# Side-chain changes in a minibinder against an NTF2 family protein

The binder covered a mixed surface on a nuclear transport factor 2 (NTF2) family protein from Trebonia sp. A largely hydrophobic strand ran into a short helix, flanked by loops bearing prolines and aromatic and charged side chains.

Target sequence: MTDQTDAFLTAWTTAEQAGDVRTLDQLLTAGFYGVGPMGFILPKTAWLARHQAGDLAYTSFGLDQVQADGHGEVTVVTARHTSAGTYQDRPVPEAARATLVIVSEGGTRKLAVIHLSFIAGTRGAPALLGPALQAGQDAPQ

Starting binder, a helical protein of 72 residues: SRRERARRYYERFPPETRRAFDYIRPFFSASVLVEFFDLLDRTGPSDEPEDVMAAFHRFIDDRFGPELFRRR

Computed backbone of the complex, before any changes:
Amino acid sequence: MTDQTDAFLTAWTTAEQAGDVRTLDQLLTAGFYGVGPMGFILPKTAWLARHQAGDLAYTSFGLDQVQADGHGEVTVVTARHTSAGTYQDRPVPEAARATLVIVSEGGTRKLAVIHLSFIAGTRGAPALLGPALQAGQDAPQ
Amino acid sequence: SRRERARRYYERFPPETRRAFDYIRPFFSASVLVEFFDLLDRTGPSDEPEDVMAAFHRFIDDRFGPELFRRR
């Protein structure tokens, strides 16, 4: 992973953790979209709006298990996204698998896409069994 | 307030429906969620988790689809 990729990921995760919408607007492409772990697709405006109401308060927002692959002017990053904090007084999910597509625009790196999926067996992921099948057993958290 | 109405509506969901929403809440602004709960309130809610989540998917696709396709 290049120093430039690491610097970008640090800038992006810092801005997301701080809810810094002005910096995020500069780090994301105009056509940015995020896919959440339940499959919803959010354009840039909706992604940034998560921070503007004051309901989302991260105490940490980061990446580990980072793998970065360059494909010309595109860098694809696979990582485990980890976070802590609250949304409207409820805890945010602890972890998700992330794929990030980073592009070069006018000599500047920007995030074009984030795609998240749940990591089965982590806190905050859906239970592996359906609610009806689990009714006579220990309930998932 | 709209937030208070949304909270009261959310609290009326069965536990499994609330749990389904808890997986997605951090990915949406509070105003988007309130818009959806207002829609459910006007159209008569279903308590079944699958029906509510399907309605939410349709709402999100309708709400953001034009912006996503125009930018592509």

Binding was never measured, and every structure and outcome described here was computed. Each mutant was made from, and compared with, the best design up to that point, called the template.

## 1. H57N

Binder H57, in helix 4, rested against target F40. H57N was predicted to leave binding about the same. The smaller asparagine only grazed F40, suggesting that the histidine ring had contributed little, and the template was kept.

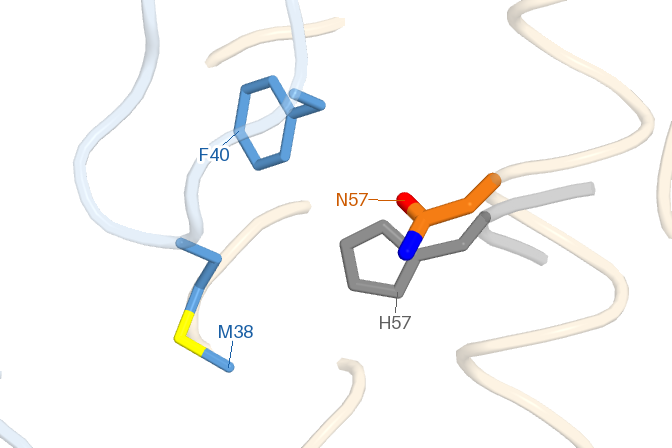
H57N beside target M38 and F40, with the old side chain in gray, the new one in orange and target residues in blue. In every panel, a dashed line is a polar contact in that particular model; the text goes by what most predictions agree on, which may be fewer bonds.

## 2. Y23V, R25K, F28Q and F56L

Binder Y23 lay against target F118, A125 and P126, and binder R25 against target Y87 and Q88. The binder's F28 and F56 both met target F40. In predicted binding, the mutant was impaired. It could not be placed reliably, perhaps because three aromatic rings had been removed together.

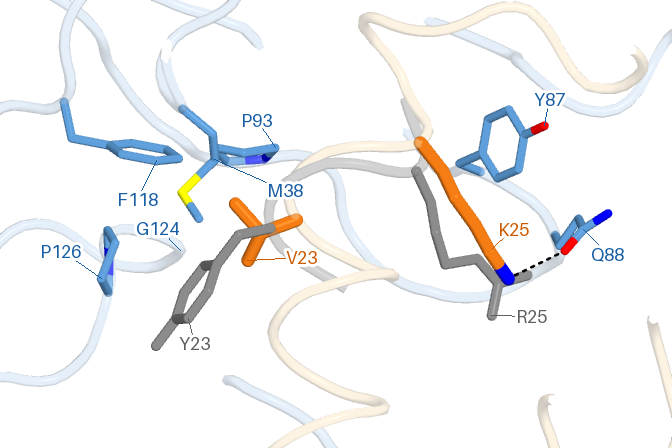
Y23V and R25K near target Y87, Q88, F118 and P126.

## 3. Y10D and H57N

Binder Y10, in helix 1, leaned on target R90, while binder H57 met target F40. The pair amounted to a predicted improvement and became the template. The new aspartate formed a salt bridge with R90, and the asparagine brushed target M38 and F40. Since H57N alone had been neutral, the charge pairing was the likelier cause, although Y10D was not tried separately.

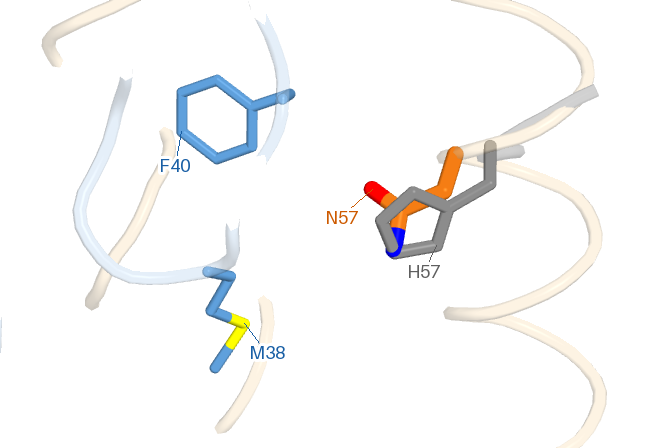
H57N next to target M38 and F40.

## 4. R3I, I24E, R25F and F27T

Binder R3 formed a salt bridge with target D55. In helix 2, I24 covered target M38 and F40, R25 met target Y87 and R90, and F27 sat among target P37, F40, W47 and L116. The computed binding outlook was strongly negative. No dependable complex emerged. Placing a charge and a small polar group against hydrophobic surface was plausibly costly, as was removing the salt bridge.

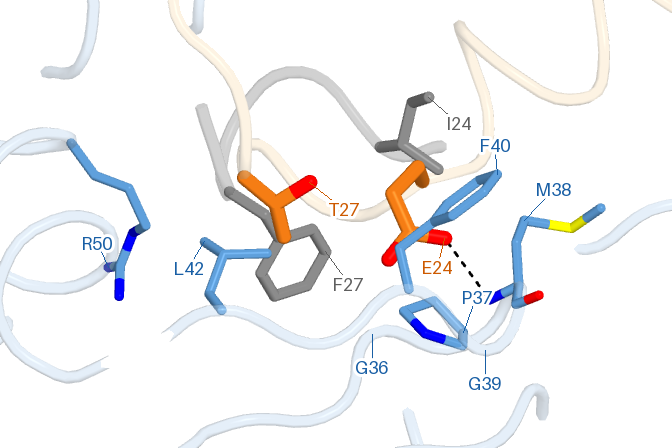
F27T and I24E near target P37, M38 and F40.

## 5. F28I, L33F, F64I and L68I

Binder F28, in the loop after helix 2, touched target F40 and L42, and binder L33 touched target Y87. In helix 4, F64 and L68 lay over target I41 to P43, with F64 also reaching A46. With these changes, the binder was predicted to fall far short of the template. Its position became uncertain. All four replacements were hydrophobic, so shape probably mattered as well as polarity.

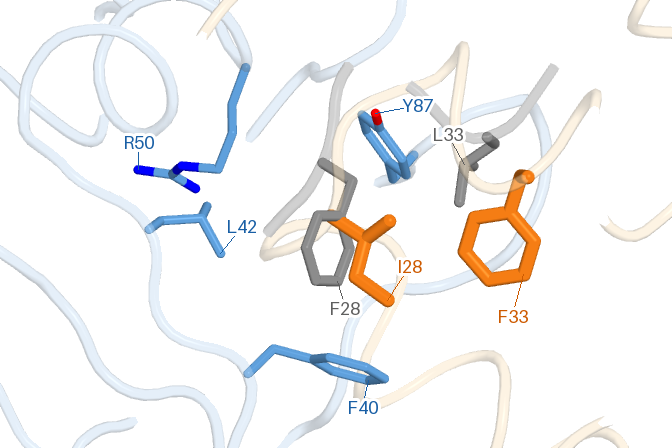
F28I and L33F near target F40, L42 and Y87.

## 6. A20L, E67V, L68T and R71F

Binder A20 grazed target M38. Near the binder's C terminus, E67 met target P43 and hydrogen-bonded to T45, L68 met target I41 and P43, and R71 met target G31. Predicted binding stayed about level, and the changes were not retained. The new leucine reached target M38 and P126, while the other three positions lost regular contact. Gains and losses may have cancelled.

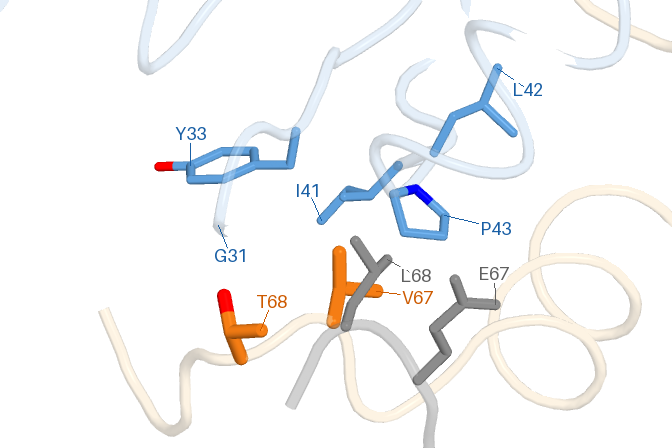
E67V and L68T near target I41 and P43, with the old binder laid onto the new pose.

## 7. E11N, A20M, Y23H and I24E

Binder E11 had no lasting target contact, and A20 only skimmed target M38. Binder Y23 lay against target F118 and G124 to P126, and I24 covered target M38 and F40. The changes were predicted to make a much poorer binder. No reliable arrangement was found. As in mutant 4, a glutamate aimed at hydrophobic residues was a reasonable but unproven suspect.

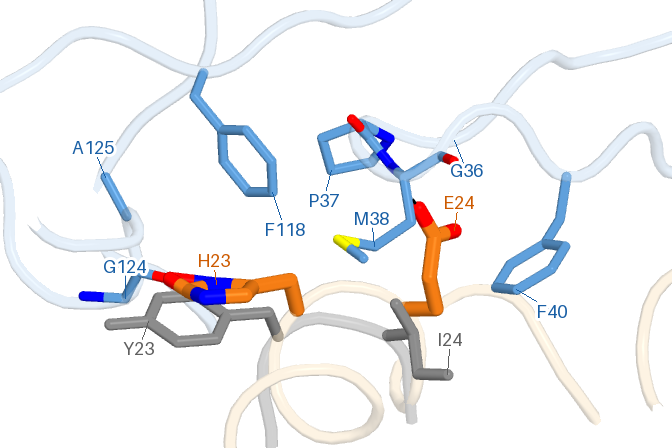
Y23H and I24E near target M38, F40, F118 and A125.

## 8. F28Y and L33I

Binder F28 contacted target F40 and L42 with its ring and hydrogen-bonded through the backbone to target Y87, which binder L33 also touched. Binding was modelled as impaired. Conservative as the changes were, the binder had no well-defined placement. The added hydroxyl may have suited its nonpolar neighbours badly, or the branched isoleucine may have disturbed helix 3.

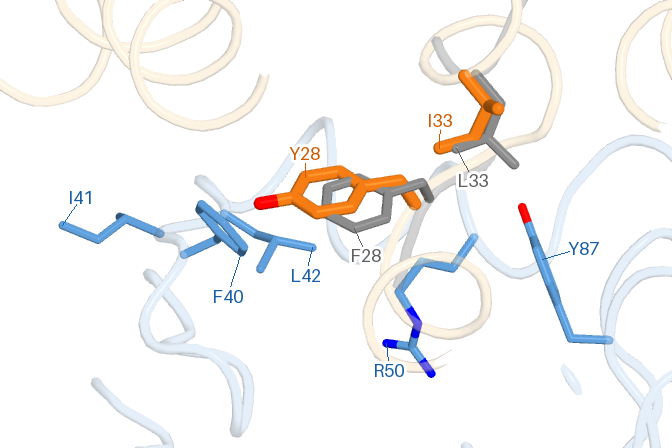
F28Y and L33I near target F40, L42 and Y87.

## 9. A30L

Binder A30, at the start of helix 3, made only a backbone hydrogen bond to target Y87. A30L was a computed improvement and was carried forward. Leucine kept that bond and extended to target D55 and Q88, probably covering surface that a methyl group could not reach.

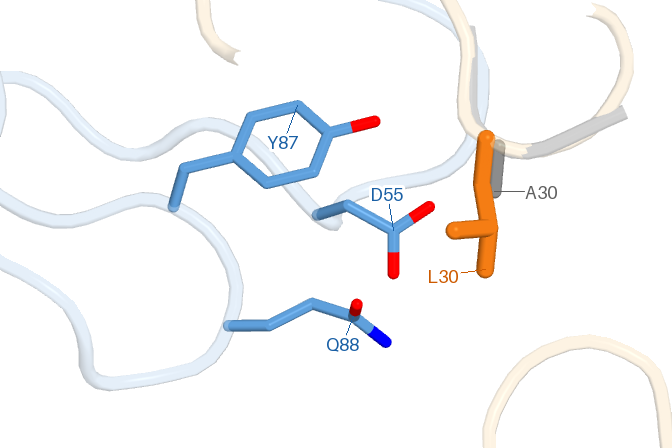
A30L beside target D55, Y87 and Q88.

## 10. Y9R, F37Y, F56V and D62R

These binder residues lay in helices 1, 3 and 4, and none consistently touched the target in the template. The predicted outlook was strongly positive, and the mutant became the new template.

The replacements made no regular target contact either. Elsewhere, binder I60 came to rest on target F40, and binder R18 and D22 on target R90, while the salt bridge from binder D10 was among the contacts lost. The helices may have settled differently, but the contacts did not clearly explain the gain or single out one change.

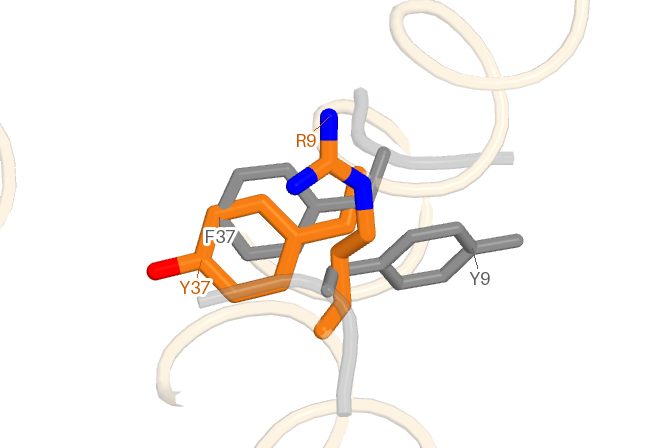
Y9R and F37Y, with no target residue close enough to be drawn.

## 11. R18W, I24L, N57S and L68I

Binder R18 lay against the like-charged target R90, and L68 against target I41 and P43. Binder I24 and N57 both met target M38 and F40, with N57 now hydrogen-bonding to the M38 backbone. The mutant was expected to underperform the template by a wide margin. It had no trustworthy pose. Serine may have been too short for the hydrogen bond, though the other changes could equally have been responsible.

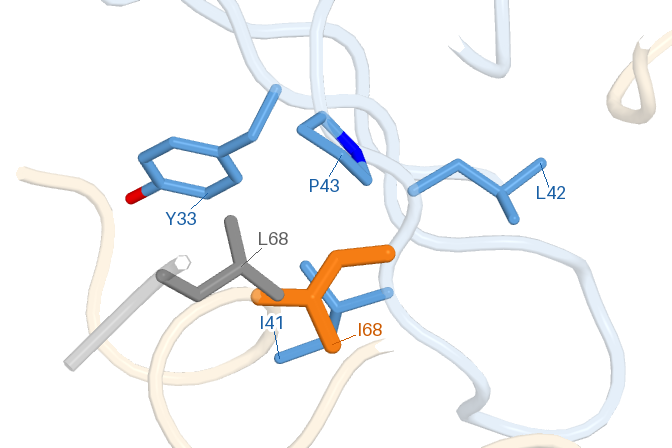
L68I near target I41 and P43, with the mutant laid onto the earlier design's pose.

## 12. R2E

Binder R2, at the start of helix 1, had no persistent target partner. With R2E, computed binding held steady, and the template stood. The glutamate also stayed clear of the target, which presumably made the charge reversal harmless.

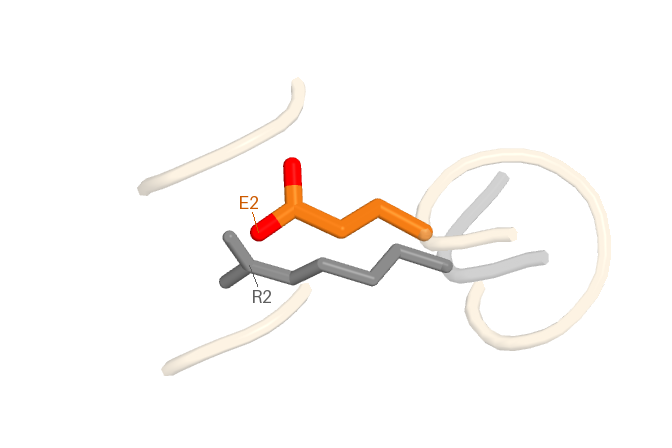
R2E, with no target residue near enough to be shown.

## 13. D22H, R25Q, I60W and F64N

Binder D22 formed a salt bridge with target R90, and R25 lay along target Y87. Binder I60 met target F40, and F64 covered target L42, P43 and A46. The prediction was of a much poorer binder. Its placement was unresolved. Losing the salt bridge, crowding F40 with tryptophan and replacing a hydrophobic ring with an amide could each have contributed.

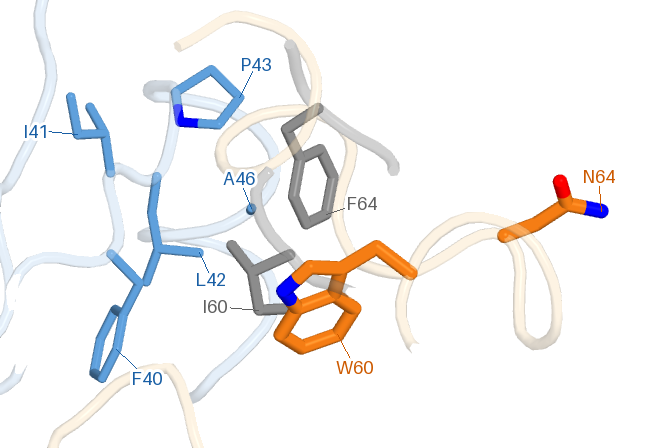
F64N and I60W near target F40, L42, P43 and A46, with the mutant laid onto the earlier design's pose.

## 14. L39F and E67I

Binder L39, in helix 3, had no steady contact with the target, whereas binder E67 rested on target P43. Predicted binding was severely impaired. The complex could not be modelled with confidence, and this mutant could not distinguish disturbed packing within the binder from an effect at the interface.

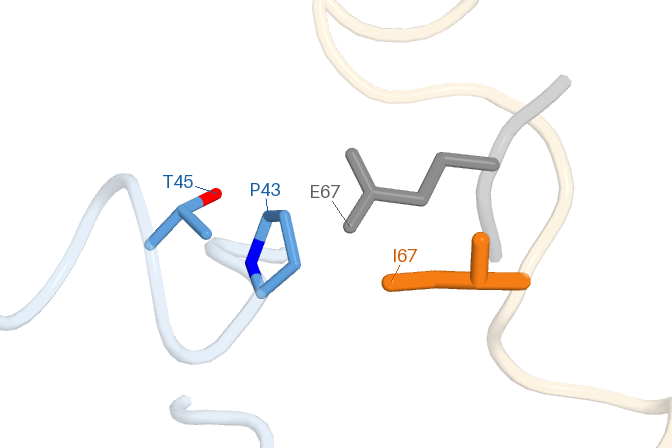
E67I near target P43 and T45.

## 15. R8E and E67I

Binder R8, in helix 1, made no regular target contact, and binder E67 met target P43. Together the changes were a large predicted setback. The new glutamate stayed off the target and the isoleucine still touched P43, but binder P26 lost target P93 and binder L33 lost target Y87. These modest shifts did not readily explain so large a drop.

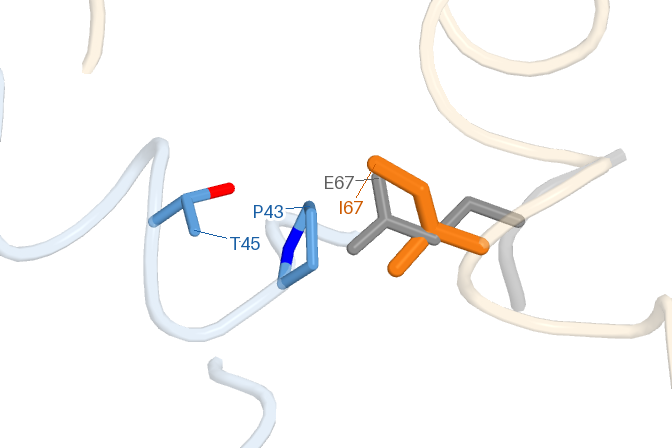
E67I beside target P43 and T45.

## 16. R7W, F28Y, S29Y and I60V

Binder R7 formed a salt bridge with target D89, binder F28 and I60 touched target F40, and binder S29 touched target A49. The modelled outlook for binding was very poor. No settled pose was obtained. The salt bridging group was gone, and the two tyrosines may have overfilled the space around the binder's loop.

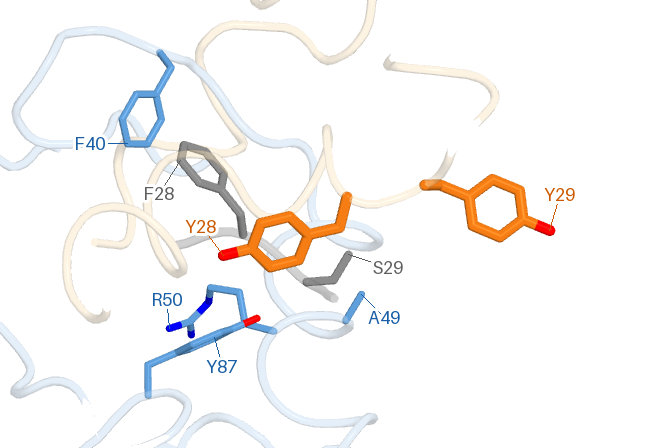
F28Y and S29Y near target F40, A49 and Y87, with the mutant laid onto the earlier design's pose.

## 17. R2E and R8E

Neither binder arginine had a lasting target contact. With both replaced, the binder was predicted to match the template, which was kept. Both glutamates remained out of contact. This tolerance of R8E pointed to E67I as the likely liability in mutant 15.

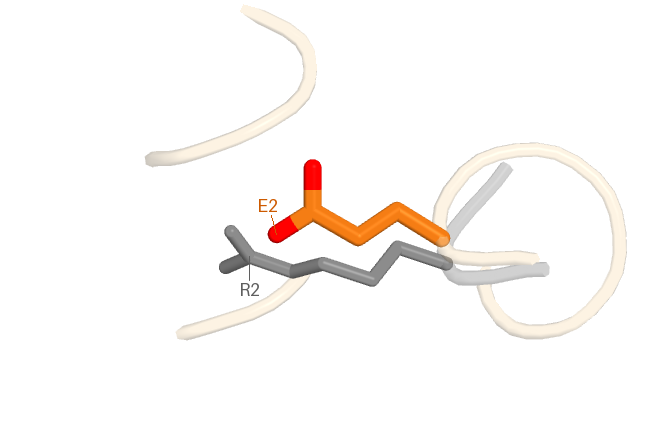
R2E, with no target residue within drawing distance.

## 18. Y23E and F27Y

Binder Y23 lay against target F118 and G124 to P126, and binder F27 among target P37, F40, W47 and L116. Predicted binding dropped sharply. The glutamate gained a salt bridge with target R123 but lost A125 and P126, while the new tyrosine kept the phenylalanine's neighbours. The charge pair apparently could not offset a lost ring, a hydroxyl in a nonpolar site, or both.

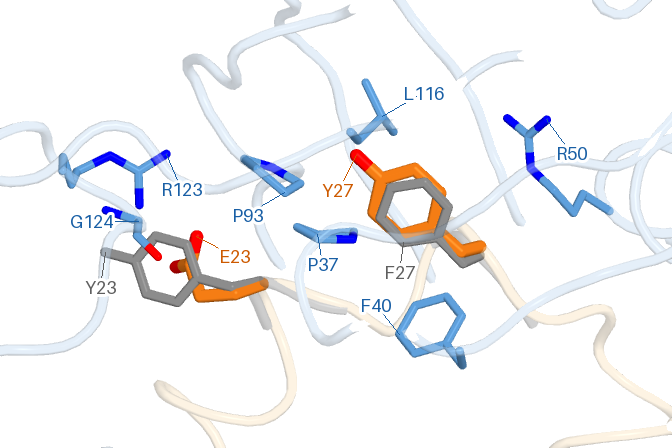
Y23E and F27Y near target P37, F40, L116 and R123.

## 19. E67I

Binder E67, late in helix 4, rested on target P43. E67I by itself was predicted to give a far poorer binder. It yielded no reliable pose, and the change was probably enough to account for mutants 14 and 15. Yet valine, also branched and nonpolar, had been tolerated here in mutant 6, among other changes on an earlier template. The cost therefore seemed to depend on context or exact shape, and the contacts left it unexplained.

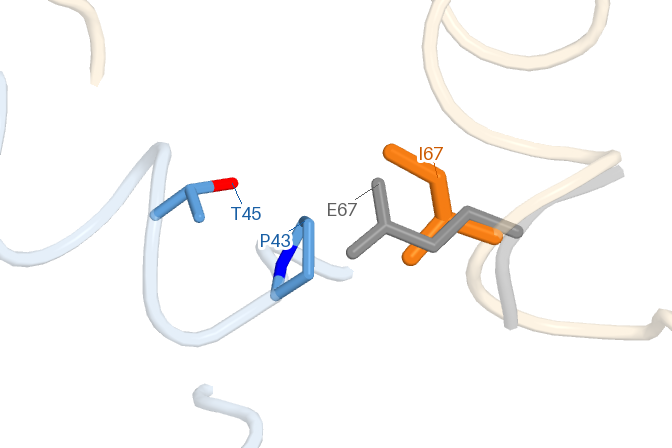
E67I next to target P43 and T45.

## What the predictions favored

The best design was mutant 10, which carried Y9R, Y10D, A30L, F37Y, F56V, H57N and D62R and was predicted to bind far better than the starting binder.

Final sequence: SRRERARRRDERFPPETRRAFDYIRPFFSLSVLVEFYDLLDRTGPSDEPEDVMAAVNRFIDRRFGPELFRRR

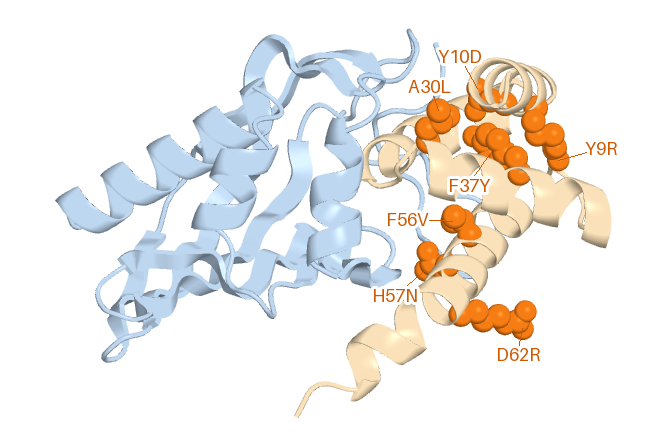
The final complex, with the target in pale blue, the binder in pale orange and side chains that differ from the start as orange spheres.

The predictions favored hydrophobic cover for target P37 to P43, supplied by binder I24, F27, F28, I60, F64 and L68, with N57 hydrogen-bonding to the target backbone at M38. They also favored keeping the binder's aromatic Y23 against target F118 and P126, and its R25, P26 and L33 around target Y87. Leucine was preferred to alanine at binder position 30, although only its backbone hydrogen bond persisted in the final model. Complementary charges completed the interface, pairing binder R3, R7 and D22 with target D55, D89 and R90, respectively.

The clearest change to avoid was E67I on the final template. Charged or polar replacements at binder positions 23, 24 and 27, and every replacement of F28, also fared poorly in prediction, though always alongside other changes. Binder positions 2 and 8 tolerated charge reversal, while the large gain from mutant 10 suggested that residues away from the target could still influence the fit.